# Side-chain changes in a minibinder against a TIGR02647 family protein

A lysine on an accessible β-strand, with a histidine two places along, marked the site examined on this TIGR02647 family protein from Pseudomonadota. All structures and outcomes were computed rather than measured, so every statement about binding rests on a prediction.

Target sequence: MPYTKDIVEELNILVRYNLATTQEGIKIHKTASPETIAATHRLFEKGLVSQDDGGYLTNLGIETAKQAQTVLDILTPA

Starting binder, 68 residues: PPPNAPKIYVAPKVQEDSDVLDEVYDYLVDEKGFTEDEVNEIFRKFGRMKPPGEKLSIKAIDEFLAQQ

Here is the predicted structure of the unmutated complex.
Amino acid sequence: MPYTKDIVEELNILVRYNLATTQEGIKIHKTASPETIAATHRLFEKGLVSQDDGGYLTNLGIETAKQAQTVLDILTPA
Amino acid sequence: PPPNAPKIYVAPKVQEDSDVLDEVYDYLVDEKGFTEDEVNEIFRKFGRMKPPGEKLSIKAIDEFLAQQ
Repeated sequence: MPYTKDIVEELNILVRYNLATTQEGIKIHKTASPETIAATHRLFEKGLVSQDDGGYLTNLGIETAKQAQTVLDILTPA
Repeated sequence: PPPNAPKIYVAPKVQEDSDVLDEVYDYLVDEKGFTEDEVNEIFRKFGRMKPPGEKLSIKAIDEFLAQQ
């Protein structure tokens, strides 16, 4: 199953970013679920976000999040 | 502590201490009574307007709010 639970968690974090600007980051609160915290750390290790608890999208992160949002839009009923 | 506290929020662009971010966020929600959207906007403005090297703290955010 190529869209594993871990990958889905990562995609859900990426689409939380406001892609209309480069001036906004996010922070994962320390009381977030263990799954959310771990997924954000994996995004950091992959070089997609600037900090292990969020921060800003890197250049690769911006491109990845744009494609994730496009897939989400197409798959979400109109 | 709120039972359904927001878990993902807007961070200032240059933040050095992740524990301080959560502390200030919780202070603004729990002590000052701001909504999640209001705190996100406060953090957007603080991040844009703070001098380079200035760190986020309860003191810094209170002083920032007093100037608004």

The lysine was target Lys27, and the histidine was His29. In the starting model, binder Lys7, Tyr9 and Ala11 paired with this strand through backbone hydrogen bonds to target His29, Lys27 and Gly25, respectively. The binder's first helix lay over the lysine and histidine, and its second helix reached target Glu24. Each candidate was made from, and compared with, the best sequence up to that point, called the working design.

## Tyr9Lys

Tyr9Lys was predicted to be very harmful. On the binder strand, Tyr9 had rested against target Lys27 and His29, but the mutant could not be placed reliably on the target. Lysine removed a broad aromatic surface and probably brought an unwelcome positive charge close to target Lys27.

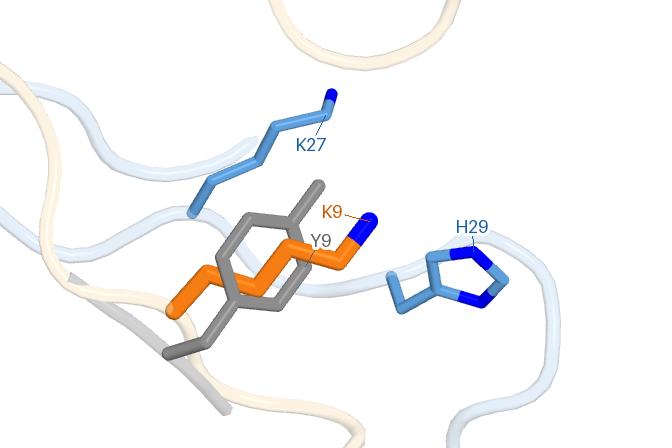
Tyr9Lys is shown with the old side chain in gray, the new one in orange, and target Lys27 and His29 in blue. Dashes in these pictures mark polar contacts in a single prediction; only those that persist from model to model count as bonds in the text.

## Leu21Gln + Asp22Ser

With Leu21Gln + Asp22Ser, the modelled interaction got much weaker. In the binder's first helix, Leu21 had leaned on target Lys27, while Asp22 formed a salt bridge with that lysine, touched target His29 and hydrogen-bonded to the backbone of target Lys30. No dependable complex emerged. Glutamine is more polar than leucine and serine lacks aspartate's charge, so either mutation could have been responsible.

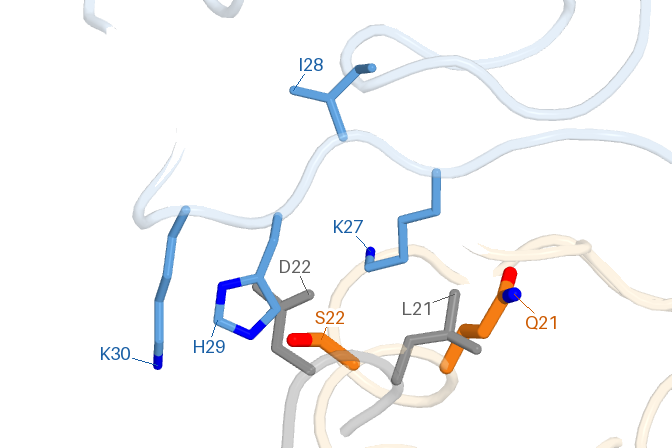
Leu21Gln + Asp22Ser is shown beside target Lys27, Ile28, His29 and Lys30.

## Val10Ile

Val10Ile was computed to be neutral and was not kept. Valine on the binder strand had only grazed target Glu24, Gly25 and Ile26, and isoleucine likewise brushed Glu24 and Gly25. An extra methyl group apparently had little to engage.

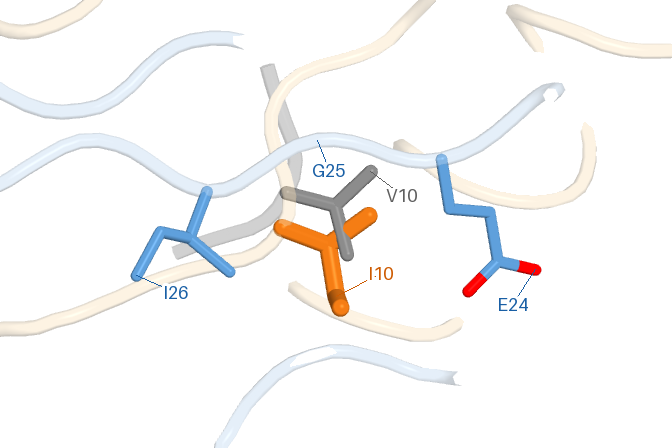
Val10Ile is shown near target Glu24, Gly25 and Ile26.

## Lys7Tyr

Lys7Tyr was predicted to be harmless but no improvement, so lysine stayed. This binder loop position kept its backbone hydrogen bond to target His29 and its contact with Ala32. Tyrosine gave up a hydrogen bond to target Thr31 and settled against His29, seemingly an even exchange.

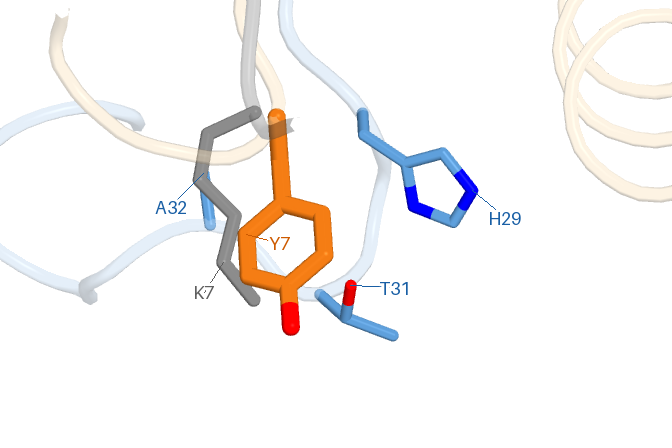
Lys7Tyr appears with target His29, Thr31 and Ala32.

## Asp22Glu

Asp22Glu was computed to be strongly unfavorable. The binder's aspartate had engaged target Lys27, His29 and the Lys30 backbone together, whereas the glutamate version had no well-defined binding mode. Because the charge was unchanged, the added methylene probably put the carboxylate out of position for that network.

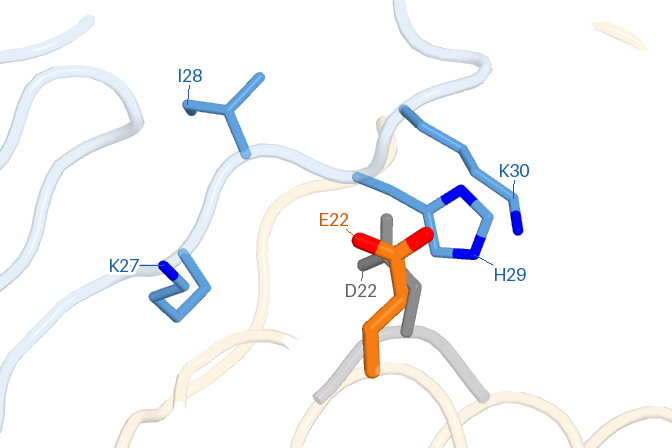
Asp22Glu is drawn alongside target Lys27 through Lys30.

## Arg44Tyr

The modelled interaction got weaker with Arg44Tyr. From the binder's second helix, arginine had lain against target Glu24 and formed a salt bridge with it. The mutant's placement was uncertain, but a neutral ring could not have supplied that charge pairing, which plausibly explained the decline.

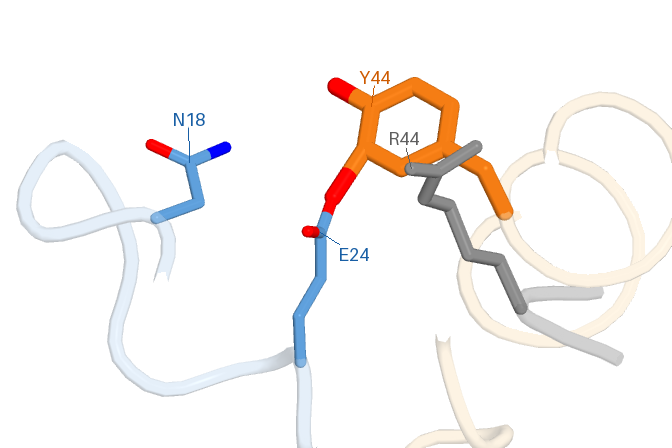
Arg44Tyr is shown with target Asn18 and Glu24.

## Tyr9Gly + Ala11Tyr + Leu21Tyr + Asp26Asn

The combination Tyr9Gly + Ala11Tyr + Leu21Tyr + Asp26Asn was predicted to be severely harmful, and it gave no trustworthy complex. Glycine removed the ring beside target Lys27 and His29. Bulky tyrosines replaced binder Ala11, which had fitted against target Gly25 and Ile26, and Leu21, which had covered target Lys27. Binder Asp26, a hydrogen-bond partner of target His29, lost its charge. These effects could not be separated.

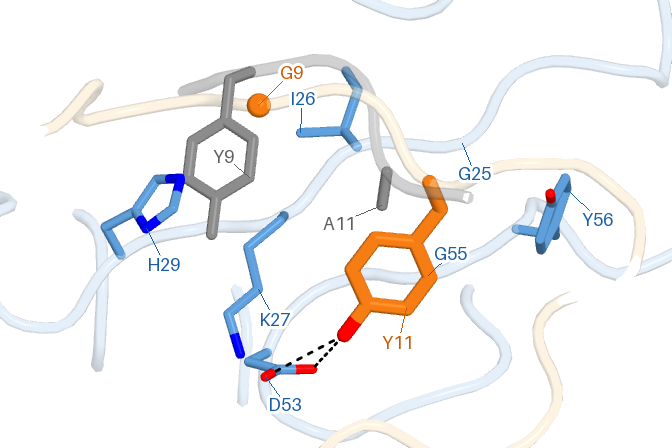
Tyr9Gly and Ala11Tyr appear among target residues including Gly25, Ile26, Lys27 and His29.

## Tyr9Glu + Arg44Asn

Tyr9Glu + Arg44Asn was computed to be unfavorable. The binder lost both the ring that met target Lys27 and His29 and the charge that paired with target Glu24, and its position became uncertain. An acid may have suited the neighborhood of Lys27 better than the earlier lysine had, although the paired mutations left this unresolved.

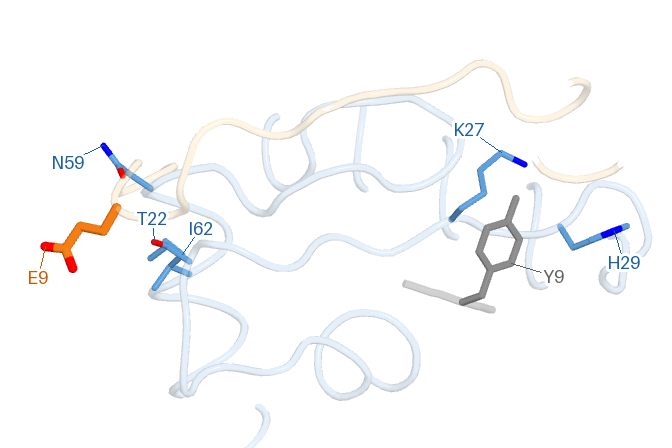
Tyr9Glu is laid onto the earlier design's pose, with target Thr22, Lys27, His29, Asn59 and Ile62.

## Asp22Gln

Asp22Gln made the modelled interaction far weaker, and no reliable arrangement was found. Glutamine can form hydrogen bonds, but it could not replace the salt bridge to target Lys27, and it was probably too long to meet the target Lys30 backbone as aspartate had.

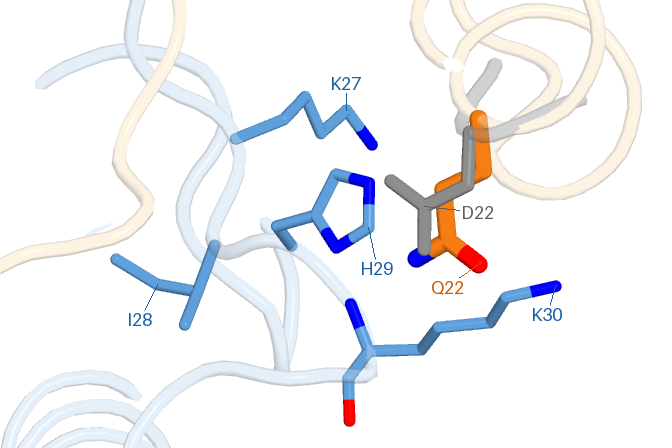
Asp22Gln is shown next to target Lys27, Ile28, His29 and Lys30.

## Asp22Arg + Asp26Asn

Asp22Arg + Asp26Asn was predicted to be highly harmful. The binder's first helix lost the acids that had faced target Lys27 and His29, and the complex could not be modelled with confidence. Repulsion between arginine and target Lys27 was plausible, while the effect of Asp26Asn alone remained unknown.

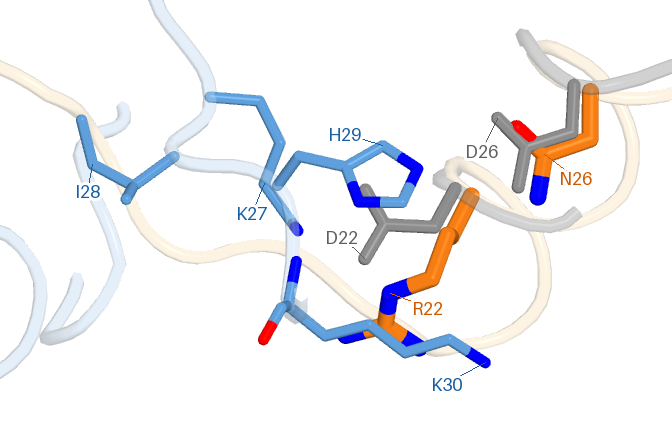
Asp22Arg + Asp26Asn is overlaid on the earlier design's pose beside target Lys27 through Lys30.

## Val10Pro + Leu21Ala + Asp22Leu + Arg44Gln

Together, Val10Pro + Leu21Ala + Asp22Leu + Arg44Gln were computed to be very unfavorable, leaving the binder without a settled position. The side chains that had formed salt bridges with target Lys27 and Glu24 became neutral, and the leucine beside Lys27 was shortened. Binder Val10 had made little contact, but proline may have distorted its strand. No single cause could be assigned.

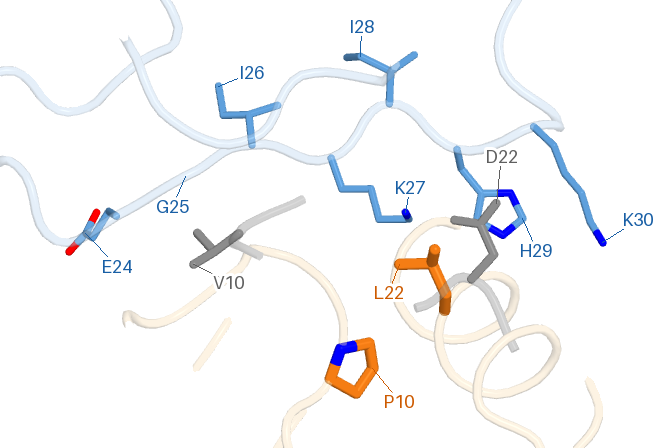
Val10Pro and Asp22Leu are drawn with target Glu24 through Lys30.

## Lys13Ile

Lys13Ile was predicted to be very helpful, and this candidate replaced the starting sequence as the working design. In the loop after the binder strand, lysine had rested on target Tyr56 and hydrogen-bonded to it through the binder backbone. Isoleucine scarcely reached Tyr56, but neighboring binder Val14 now nestled against target Gln51, Gly55 and Tyr56. The benefit therefore seemed to come from a repositioned loop.

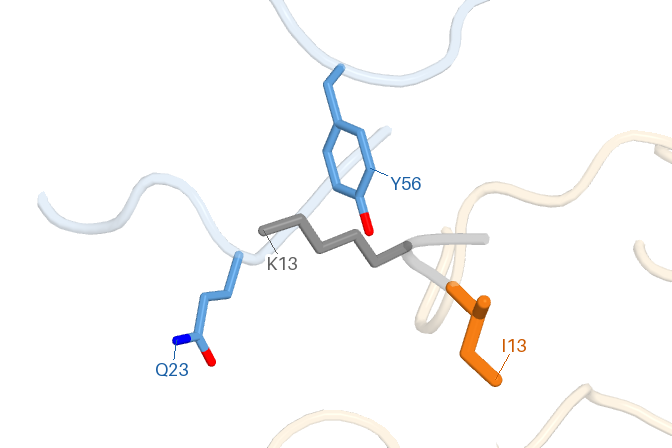
Lys13Ile is shown with target Gln23 and Tyr56.

## Lys7Gly

With Lys7Gly, the modelled interaction got much weaker. Glycine kept the backbone hydrogen bond to target His29 but lost the packing against His29 and Ala32. Binder Ile8 also lost a backbone hydrogen bond to target Arg16, and binder Val14 left target Gln51 and Gly55. New contacts from binder Pro2 and Pro3 to Arg16 evidently did not compensate. Since tyrosine had been tolerated, a substantial side chain here probably steadied the entry to the strand.

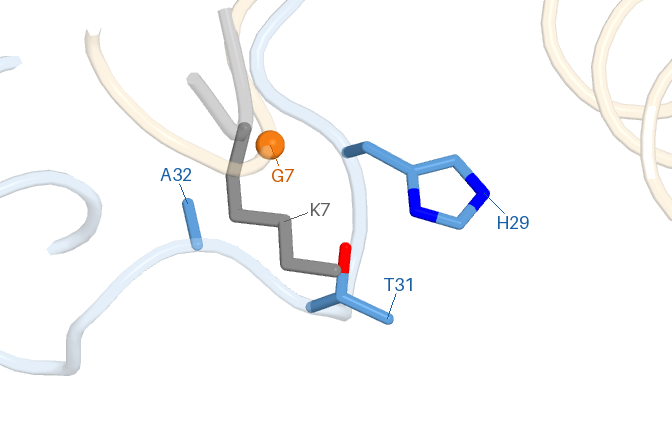
Lys7Gly appears beside target His29, Thr31 and Ala32.

## Pro6Asp

Pro6Asp was computed to be favorable and joined Lys13Ile in the working design. Proline, in the loop before the binder strand, had made no lasting contact with the target. Aspartate formed a salt bridge with Arg16 on a target helix, and this added charge pair was the likely source of the gain.

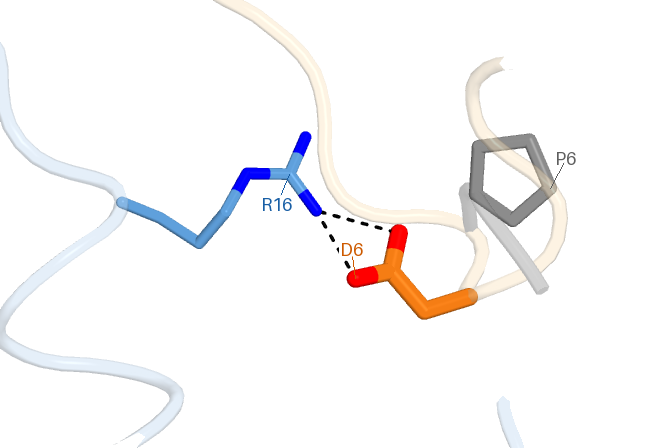
Pro6Asp is shown with target Arg16.

## Tyr9Phe

Tyr9Phe was predicted to be harmless, with no gain to carry forward. Phenylalanine preserved both the backbone pairing with target Lys27 and the packing against Lys27 and His29. Set beside the lysine, glycine and glutamate candidates, this suggested that the ring mattered and the hydroxyl was dispensable.

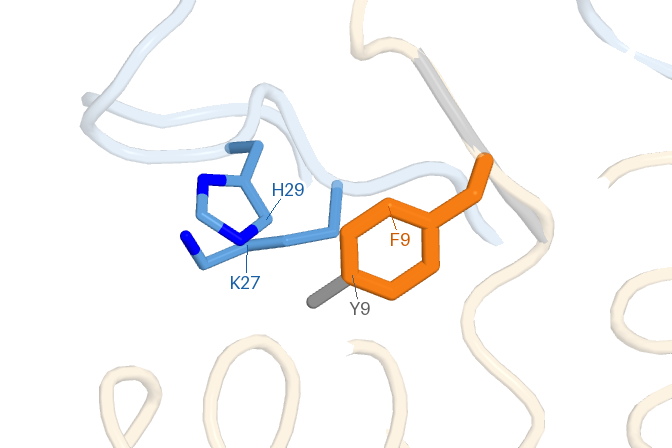
Tyr9Phe is drawn with target Lys27 and His29.

## Ile13Glu + Glu36Gln

The modelled interaction got stronger with Ile13Glu + Glu36Gln, and both mutations were kept. Binder Glu13 only skimmed target Tyr56, as isoleucine had. Position 36, in the binder's second helix, went from no stable contact to a glancing one with target Arg16. Elsewhere, binder Lys7 gained packing against target His29 and a hydrogen bond to Thr31, while binder Ile8 lost its packing against target Ile26. These shifts did not clearly explain the result.

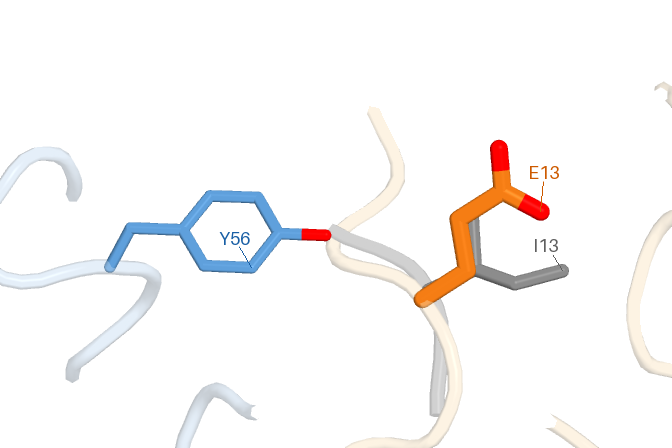
Ile13Glu is shown near target Tyr56.

## Glu13Thr + Val14Gly + Gln15Ala + Glu16Tyr

Glu13Thr + Val14Gly + Gln15Ala + Glu16Tyr was predicted to be helpful, and the whole set entered the working design. Binder Thr13 exchanged glutamate's faint contact with target Tyr56 for packing and hydrogen bonds with target Gln23, including backbone pairing. Gly14 gave up valine's hold on target Gln51, Gly55 and Tyr56, and Ala15 lost a marginal contact with Gln51.

Binder Glu16 had made no steady contact, but Tyr16 lay against target Lys27, Gln51, Asp53, Gly55 and Tyr56. It hydrogen-bonded to Asp53 and to the backbone of Asp53 and Gly55. The backbone of binder Pro12 gained a hydrogen bond to target Tyr56, while binder Ser18 lost packing against Lys27. Tyrosine apparently took over the patch that valine had occupied, offering both a ring and a polar tip, although no mutation was tested alone.

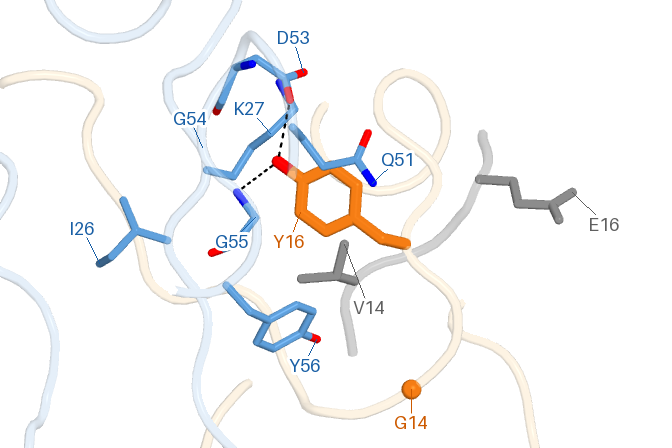
Val14Gly and Glu16Tyr are shown with the old binder laid onto the new pose, among target residues including Lys27, Gln51, Asp53, Gly55 and Tyr56.

## Thr13Arg

Thr13Arg left the modelled interaction essentially unchanged, and threonine was retained. Arginine reproduced the backbone pairing, hydrogen bonding and packing with target Gln23. In this version of the binder loop, position 13 seemed to accept polar side chains of quite different size and charge.

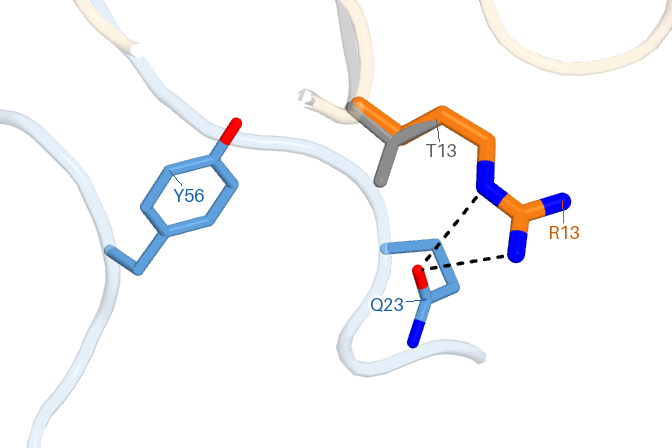
Thr13Arg appears with target Gln23 and Tyr56.

## The final design

The best design overall carried Pro6Asp + Lys13Thr + Val14Gly + Gln15Ala + Glu16Tyr + Glu36Gln relative to the start. Its modelled interaction was much stronger than that of the starting binder, and its interface was predicted with confidence.

Final sequence: PPPNADKIYVAPTGAYDSDVLDEVYDYLVDEKGFTQDEVNEIFRKFGRMKPPGEKLSIKAIDEFLAQQ

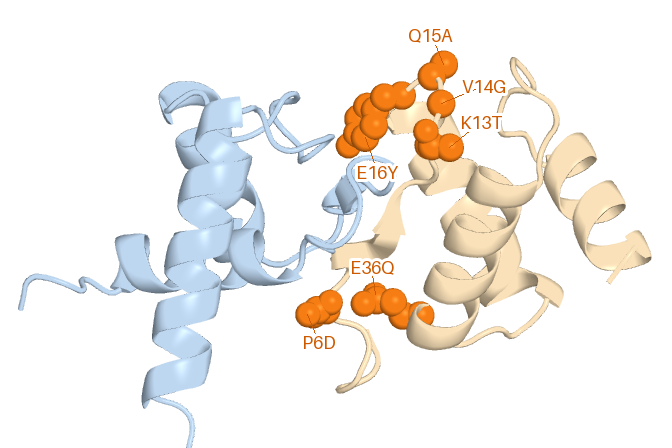
The whole final complex is shown with the target in pale blue, the binder in pale orange, and side chains that differ from the start as orange spheres.

## What the predictions favored for this target

The predictions favored a binder that paired its backbone with target Gly25, Lys27 and His29 and surrounded the lysine and histidine with complementary side chains. The clearest preferences were an aromatic ring at binder position 9, either tyrosine or phenylalanine, and aspartate at 22, where even glutamate was strongly disfavored. Binder Ala11, Leu21 and Asp26 supplied small, hydrophobic and acidic groups around this core, but were changed only in combinations.

At the edges, the models favored charge pairs between binder Asp6 and target Arg16, and between binder Arg44 and target Glu24. They also favored a loop that covered target Gln51, Gly55 and Tyr56. The best version did so with binder Tyr16, while a polar residue at 13 engaged target Gln23.

The changes to avoid, by these predictions, were glycine at binder position 7, loss of the ring at 9, a longer or non-acidic side chain at 22, and removal of the positive charge at 44.